Minibinder design against a Henosepilachna vigintioctopunctata UPAR/Ly6 protein

Target, a UPAR/Ly6 domain-containing protein (possibly a single domain of it): MDSLPRNEFINVYVRNLRECAEVCQKCTSSNSNSNCKYGGLYREEDCPNGKKTCYRMSYTLNGEKVYQRGCNNDNFCNSQRQRSDIQVLQCYQCTEYFCNTGTLI

Starting design, an 83-residue minibinder: QSYYGKLGLFVIAQADNPRFIEEMRKELSPGDVAAFLQAAEELRALARAGDRAGSDRYLAELQKRYPALGKFLDEHLAEAEKQ

The two are predicted to dock like this:
């Protein structure tokens, strides 16, 4: 483990942490007229450690379309596409503060 | 969860909503729309800094300087809360 000068270590550490979302938009709904689909007023969630990526996703489960936004790890969208019980329609990830606000199809 | 806290998140969210922006362009001046988009960028920065008081002041000043925009946002936030 390399020992960086204090200022350079802080800058490297801070830059790496800047790619972490501390807060994301939070919702789940199967209603195609909901704010979860289109954006708007939603609850936020503080992202726990290990889940500092914002996502927004739409998928079908048993013929029902569902819209979902929240915090997760950076492999979330890939993991959802591997599920055999859903069909992912859209899944996007981002790491900026409250960045998962775009419309879902 | 103060009013300006809700309004700030609403502005940030709606700046990424092209349907909302299209509606805004139909009812507000280009200057009002530009002020809205700039406000979303500033509110993201203030939120990253943890500056709640700065965010509240920014929103209060925005509504004072751009009263048509302020009215538009108040009405659409109220409508969104009914859903």
């Amino acid at each position: 483990m390399d020992s960086l000068p204090r200022n350079e270590f802080i800058n490297v550490y801070v830059r790496n942490l800047r790619e972490c979302a501390e807060v994301c938009q939070k919702c789940t709904s199967s209603n195609s007229n909901s704010n979860c689909k289109y954006g708007g007023l939603y609850r936020e969630e503080d992202c726990p450690n290990g889940k500092k990526t914002c996502y927004r996703m739409s998928y079908t489960l048993n013929g029902e379309k569902v819209y979902q936004r929240g915090c997760n790890n950076d492999n979330f969208c890939n993991s959802q596409r591997q599920r055999s019980d859903i069909q992912v329609l859209q899944c996007y990830q981002c790491t900026e503060y409250f960045c998962n606000t775009g419309t879902l199809i | 969860q103060s009013y300006y806290g809700k309004l700030g998140l609403f502005v940030i969210a709606q700046a990424d909503n092209p349907r909302f922006i299209e509606e805004m362009r139909k009812e507000l001046s280009p200057g009002d729309v530009a002020a809205f988009l700039q406000a979303a960028e500033e509110l993201r920065a203030l939120a990253r800094a943890g500056d709640r008081a700065g965010s509240d002041r920014y929103l209060a000043e925005l509504q004072k300087r751009y009263p048509a925009l302020g009215k538009f946002l108040d009405e659409h936030l109220a409508e969104a809360e009914k859903q």

The site consisted mainly of two stretches of the target, Tyr38 to Leu41 and Glu96 to Thr101, both largely loop. All structures and effects on binding described here were computed rather than measured, and may be mistaken.

In the starting design, binder helix 1 laid Leu9 and Ile12 against target Phe98, Phe10 and Ala13 against Gly40, and Ala13 and Asp16 against Thr101. Just beyond it, binder Asn17 and Arg19 met target Tyr38. Helix 3 brought Arg44, Ala47 and Arg48 to the target's Glu96 to Phe98 segment, while Leu77 and Glu81 of helix 5 rested on target Leu41. Each trial altered the baseline, meaning the best design up to that point, and was compared with it. Changes always refer to binder residues.

Trial 1. L9H and A13Q together weakened predicted binding. Both positions are in helix 1, where Leu9 had packed on target Phe98 and Ala13 on Gly40 and Thr101. The variant could not be placed on the target with confidence, so its contacts are unknown. Histidine is more polar than leucine and glutamine needs much more room than alanine, so either could have disturbed the fit.

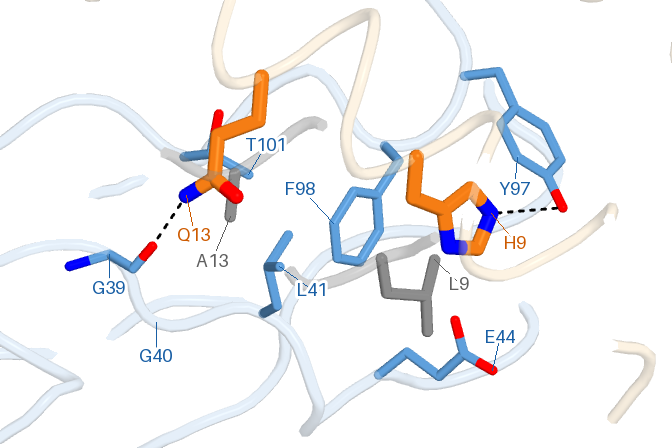
L9H and A13Q near target Gly40, Phe98 and Thr101, with old side chains in gray, new ones in orange and target residues in blue. Each close-up shows one of several predicted models, with close polar atoms joined by dashes; the text counts only contacts that most of the models share.

Trial 2. The pair L9F and A80S was expected to hurt. Leu9 had lain against target Phe98, whereas Ala80, in helix 5, had only grazed Asn35 and Leu41. No reliable pose emerged. Phenylalanine keeps position 9 hydrophobic but is larger and more rigid, and may not have fitted, though an effect of the serine could not be excluded.

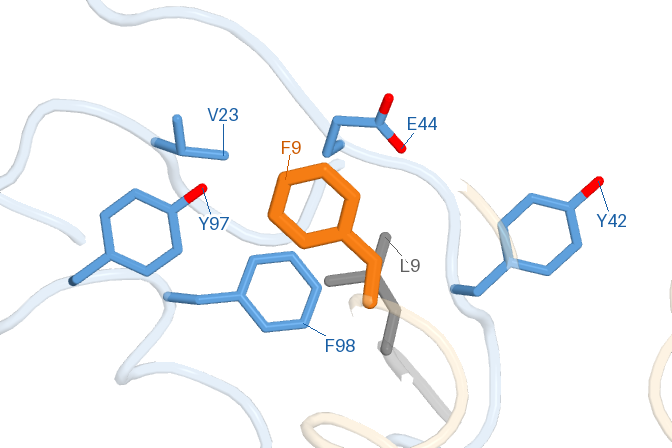
L9F with target Tyr97, Phe98 and neighboring residues.

Trial 3. A13T alone made the design less likely to bind, by the model. The methyl group of Ala13 had sat against target Gly40 and Thr101, and the threonine variant's placement was uncertain. Threonine branches right next to the backbone and suits helices less well, so even this modest enlargement may have been too much for a close approach to the target.

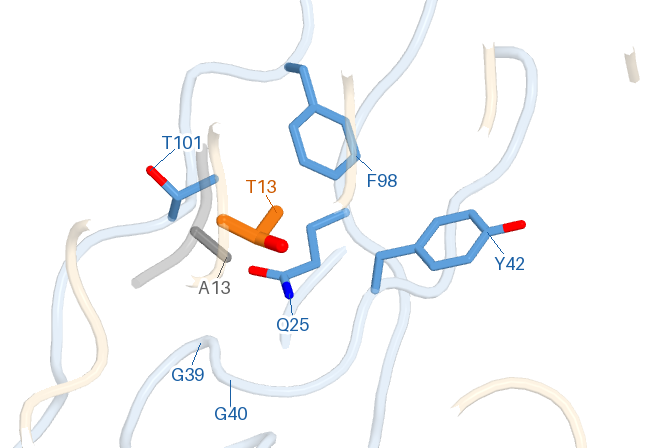
A13T with target Gly40, Phe98 and Thr101.

Trial 4. Predicted binding was weaker with L77I. Leu77 in helix 5 had packed on target Leu41, and the model found no convincing arrangement for its replacement. The two side chains are isomers of similar hydrophobicity, which suggests that shape mattered: moving the branch toward the backbone could have spoiled the fit against Leu41 or within the binder itself.

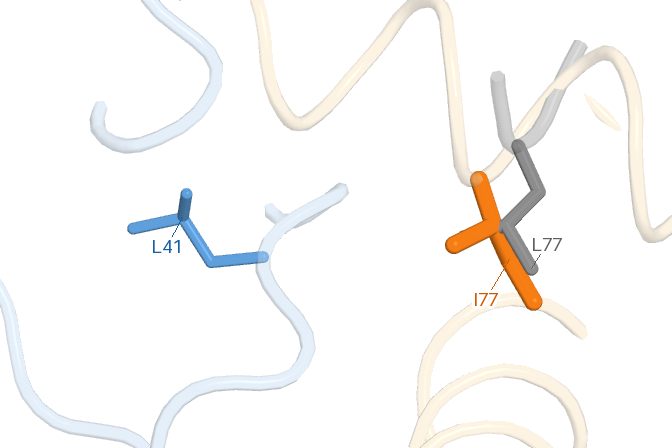
L77I beside target Leu41.

Trial 5. G8Q was predicted to be harmless, with no clear gain. Although position 8 lies in helix 1, neither glycine nor glutamine made lasting contact with the target. Glutamine generally favors a helix more than glycine does, but that brought no evident benefit here, and the baseline kept Gly8.

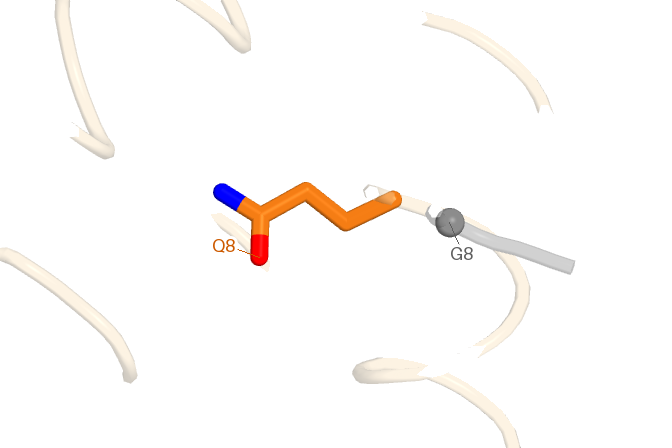
G8Q, with no target residue close enough to be drawn.

Trial 6. R52F left predicted binding about the same. Arg52 in helix 4 had no persistent contact with the target, whereas Phe52 packed on Tyr97, and binder Arg44 gained a hydrogen bond to target Thr101. An aromatic ring is a reasonable partner for tyrosine, but the added contacts did not translate into an advantage, and the change was not adopted.

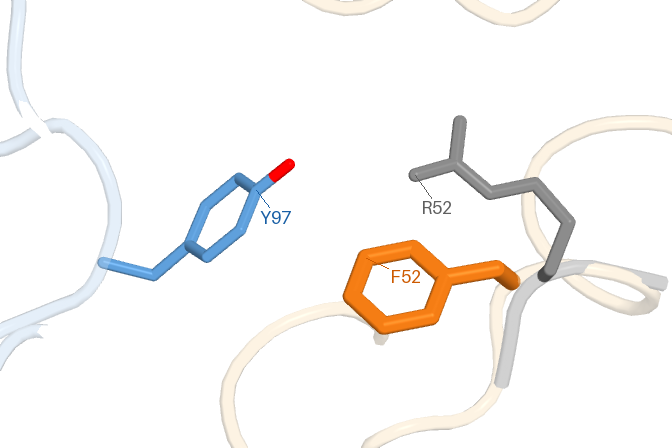
R52F and target Tyr97, with the old binder superimposed on the new pose.

Trial 7. With A47L, the design was about as likely to bind as before, by the model. This helix 3 position packed on target Tyr97 whether it held alanine or leucine. There appeared to be room for the larger hydrophobic side chain, but it found no new partner. Ala47 stayed.

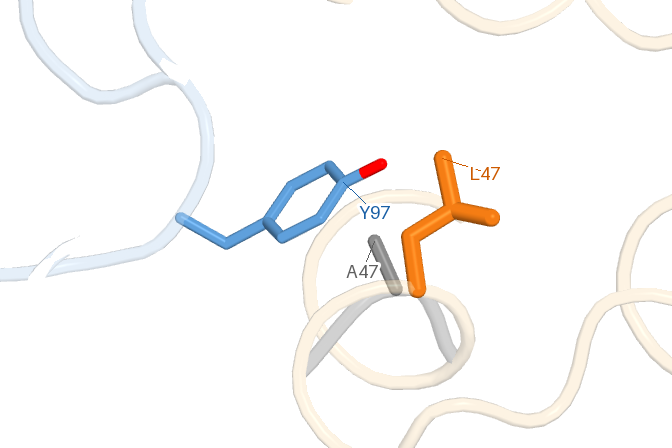
A47L against target Tyr97, with the old binder overlaid on the new pose.

Trial 8. F10L was predicted to be harmful. The ring of Phe10 in helix 1 had covered target Gly40, and the leucine variant gave no trustworthy pose. Glycine leaves its backbone exposed for a flat ring to lie on, and branched leucine may have fitted that spot awkwardly. The result did not establish that a ring was required.

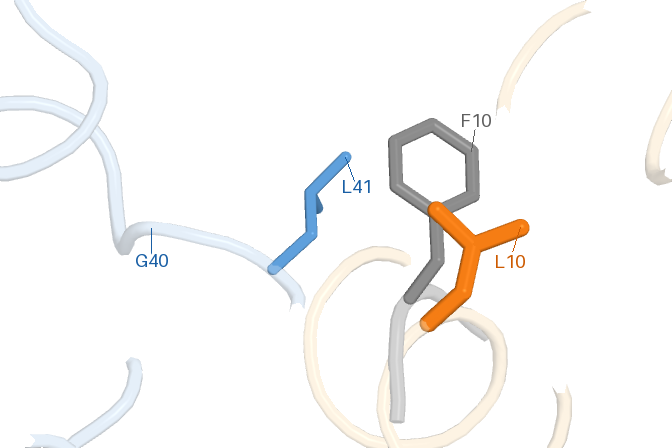
F10L near target Gly40 and Leu41.

Trial 9. D16L gave weaker predicted binding. Asp16, toward the end of helix 1, had both packed on target Thr101 and hydrogen-bonded to it. The variant could not be docked with confidence. Leucine has a similar branching pattern but no polar side-chain atoms, so loss of the hydrogen bond was a plausible cause.

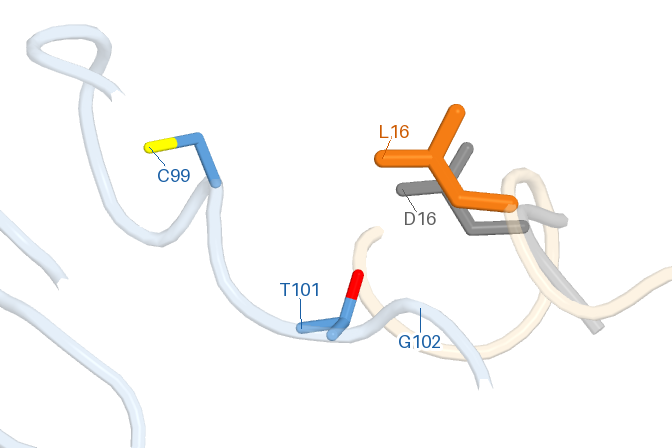
D16L with target Cys99, Thr101 and Gly102.

Trial 10. Combining R44F and A47V in helix 3 was expected to hurt. Binder Arg44 had hydrogen-bonded to the backbone of target Tyr97 and Phe98, and Ala47 had packed on Tyr97. The new pose was too uncertain to interpret. A phenylalanine side chain cannot supply those hydrogen bonds, which made it a likely suspect. However, valine is a poorer helix former than the alanine or leucine tolerated at position 47, and may also have contributed.

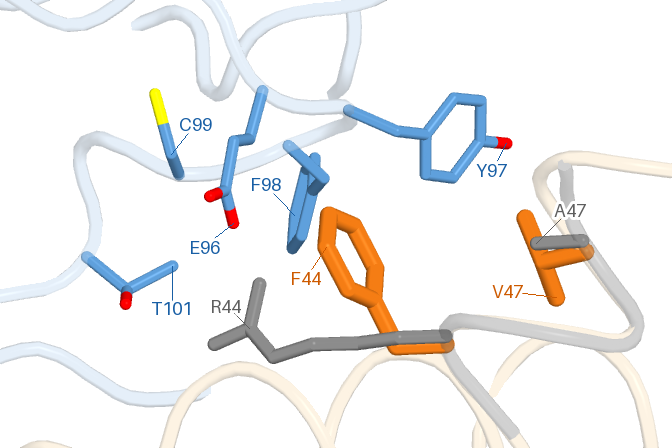
R44F and A47V near target Glu96, Tyr97 and Phe98, with the variant superimposed on the earlier design's pose.

Trial 11. F10T made little difference to predicted binding. Threonine gave up the packing of Phe10 on target Gly40 and only brushed Tyr42. The aromatic ring was therefore apparently dispensable, and lost packing alone could not account for trial 8. The contacts did not explain why threonine was tolerated when leucine was not. The baseline retained Phe10.

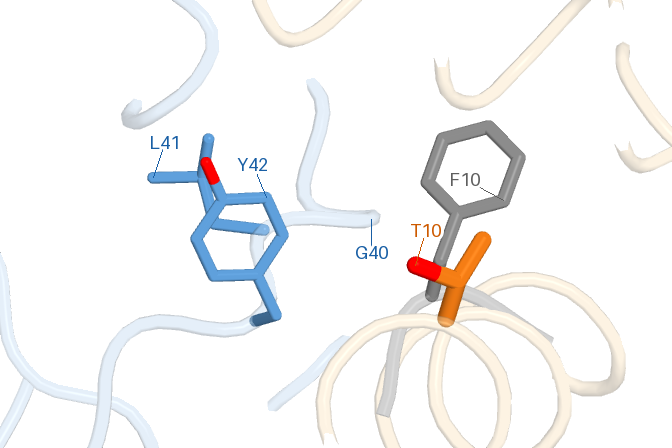
F10T with target Gly40, Leu41 and Tyr42.

Trial 12. G5Y and Q14D, both in helix 1, made predicted binding much stronger. Gly5 had made no stable contact, while Tyr5 lightly touched target Val23, Glu44 and Tyr97. Gln14 had only skimmed Gly39 and Gly40, whereas Asp14 packed on Gly40 and hydrogen-bonded to the backbone of Leu41, a natural role for a short carboxylate beside an exposed loop. Elsewhere, binder Lys6 gained a salt bridge to target Glu44, Leu9 reached Tyr97, and Ala13 packed on Phe98. The helix seemed to have seated better along its length, though this trial could not divide the credit between the changes. The variant became the baseline.

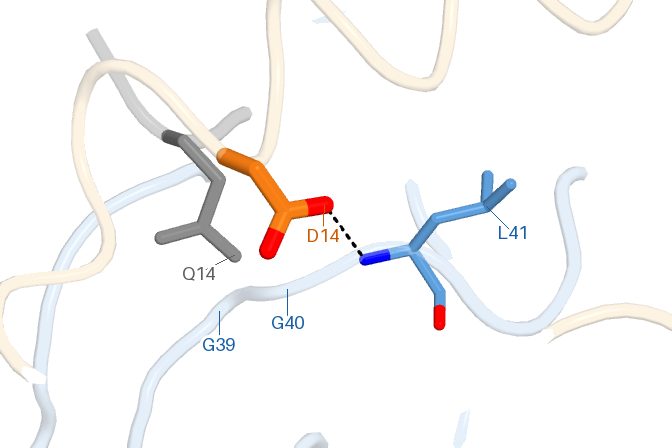
Q14D with target Gly39, Gly40 and Leu41.

Trial 13. With A13P and R48L, the design was far less likely to bind, by the model. In the baseline, Ala13 packed on target Gly40 and Phe98, and Arg48 of helix 3 formed a salt bridge with Glu96. No dependable pose was found for the variant. Proline tends to break a helix, and leucine cannot pair with a negative charge, so either or both could have caused the large loss.

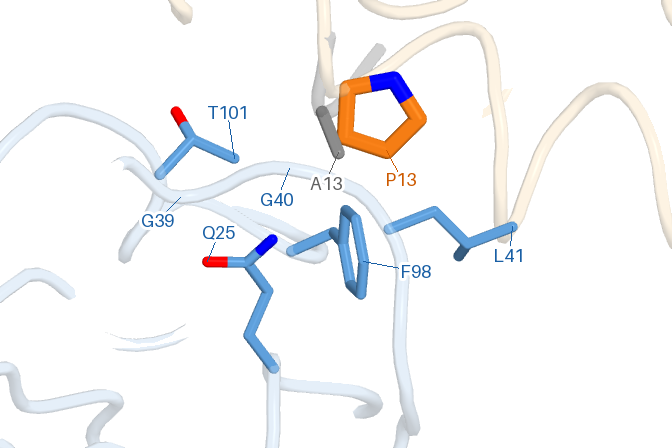
A13P near target Gly40, Leu41 and Phe98, with the variant overlaid on the earlier design's pose.

Trial 14. The reversion Y5G was predicted to be harmful. Glycine lost the light contacts of Tyr5 with target Val23, Glu44 and Tyr97, and the salt bridge from binder Lys6 to Glu44 disappeared too. Because Asp14 remained, this isolated a contribution from Tyr5. The tyrosine may have steadied the start of helix 1 against the target, keeping Lys6 within reach of its partner.

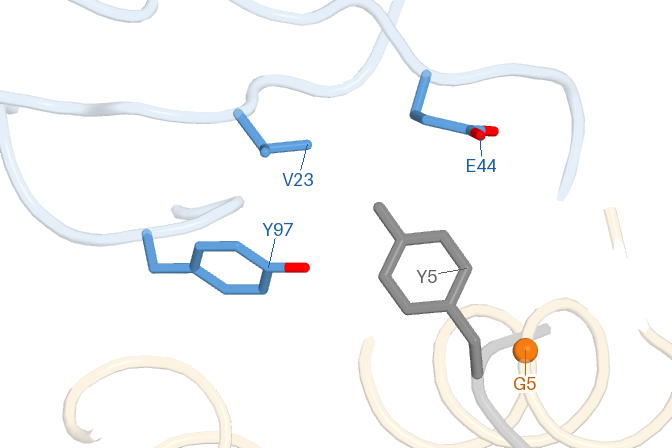
Y5G with target Val23, Glu44 and Tyr97.

Trial 15. Predicted binding was much weaker after A13G. Instead of packing on target Gly40 and Phe98, position 13 now made only glancing contact with Thr101. The Lys6 salt bridge to target Glu44 was lost, as were the packing of Phe10 on Leu41 and the hydrogen bond from Asp14 to its backbone. Binder Phe10, Leu77 and Ala80 came to rest on target Tyr42, suggesting a shifted interface. Taken with A13T, this implied that alanine was the size that fitted, filling a small space while supporting the helix.

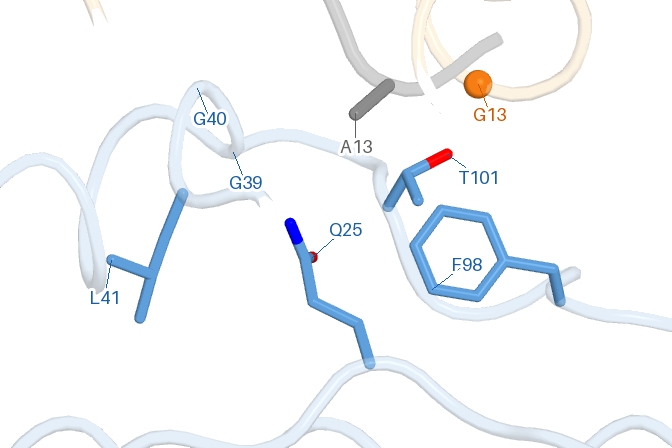
A13G with target Gly40, Leu41, Phe98 and Thr101.

Trial 16. R52F, now made on the baseline containing Tyr5 and Asp14, was predicted to be helpful. As in trial 6, an arginine without steady target contact gave way to a phenylalanine packed on Tyr97. That shared contact did not explain the different outcomes, although a better-seated helix 1 may have let the ring contribute more. Phe52 was carried forward.

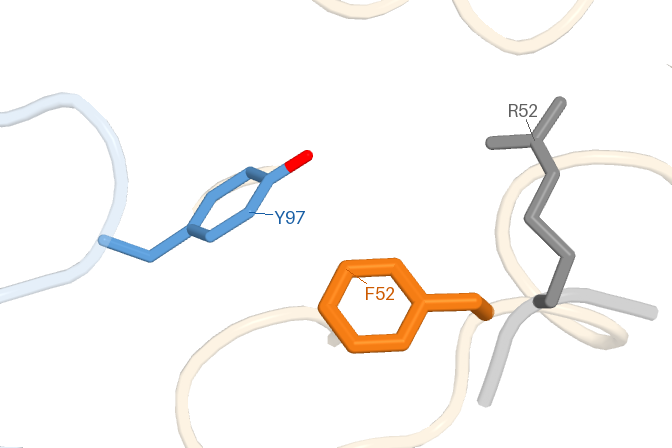
R52F beside target Tyr97.

Trial 17. I12L strengthened predicted binding. Ile12 in helix 1 had packed on target Phe98 alone, while Leu12 reached both Tyr97 and Phe98. Leucine branches farther from the backbone, which probably let it cover the adjacent rings better, and it also favors helices. This was the reverse of the swap in trial 4, and leucine was preferred at both positions. Leu12 joined the baseline.

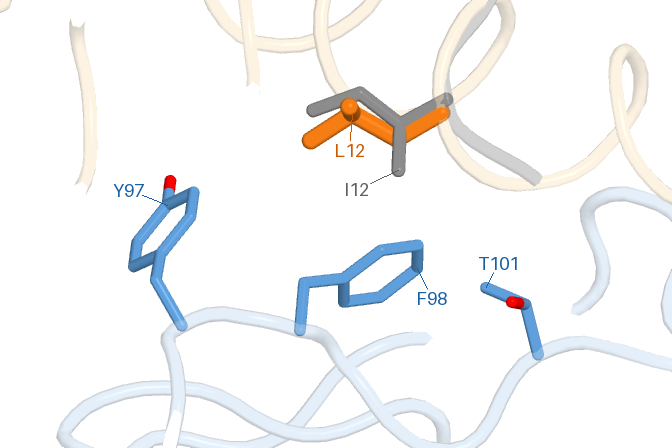
I12L with target Tyr97, Phe98 and Thr101.

Trial 18. Y5A together with D16E was expected to hurt. Tyr5 had by now settled against target Glu44, and alanine did not maintain that contact. Glu16 preserved the hydrogen bond to target Thr101 but lost the packing of Asp16 on Thr101 and Gly102. Shortening position 5 was consistent with the loss in trial 14, while the longer acid may have fitted the loop less snugly. Their separate effects remained unresolved, and neither was kept.

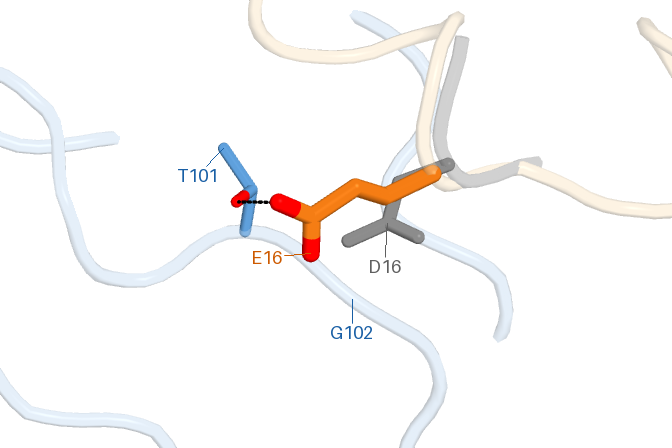
D16E with target Thr101 and Gly102.

The best design overall came from trial 17 and carried G5Y, I12L, Q14D and R52F. Its predicted binding was much stronger than that of the starting design, and its interface was modelled with confidence.

Final design: QSYYYKLGLFVLADADNPRFIEEMRKELSPGDVAAFLQAAEELRALARAGDFAGSDRYLAELQKRYPALGKFLDEHLAEAEKQ

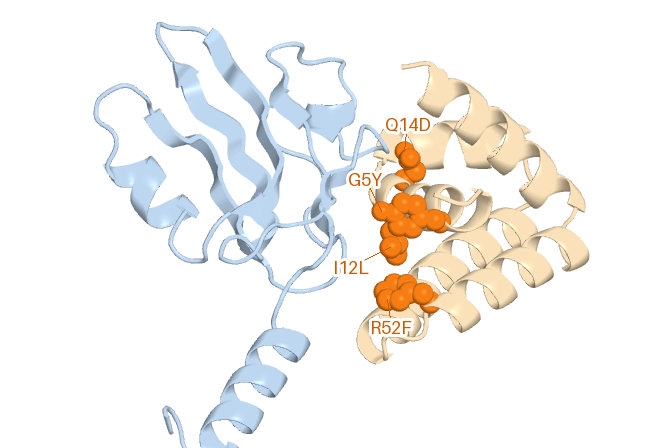
The final complex, with the target in pale blue, the binder in pale orange and side chains that differ from the start as orange spheres.

For this target, the predictions favored hydrophobic cover over Tyr97 and Phe98. Binder Leu9 and Leu12 reached both rings, and Ala47 and Phe52 added packing on Tyr97, with the phenylalanine helping only after helix 1 had changed. Position 13, against target Gly40, Leu41 and Phe98, was best left as alanine. Leucine was preferred to isoleucine at position 77 as well as 12.

Around that center, the favored design matched the target's polar groups. Tyr5 packed on target Glu44 beside the salt bridge from Lys6, and the short acids Asp14 and Asp16 hydrogen-bonded to the Leu41 backbone and to Thr101, respectively. Binder Arg44 engaged the backbone of Tyr97 and Phe98, and Arg48 paired with Glu96. Both arginines seemed worth keeping, although they, like Leu9, were replaced only in combination with other changes.

The predictions argued against glycine or threonine at position 13, glycine at 5, and leucine at 10 or 16. Glutamine or proline at 13 and alanine at 5 were also suspect, on the evidence of paired changes. Gln8, Thr10 and Leu47 were tolerated in the starting design but offered no predicted gain.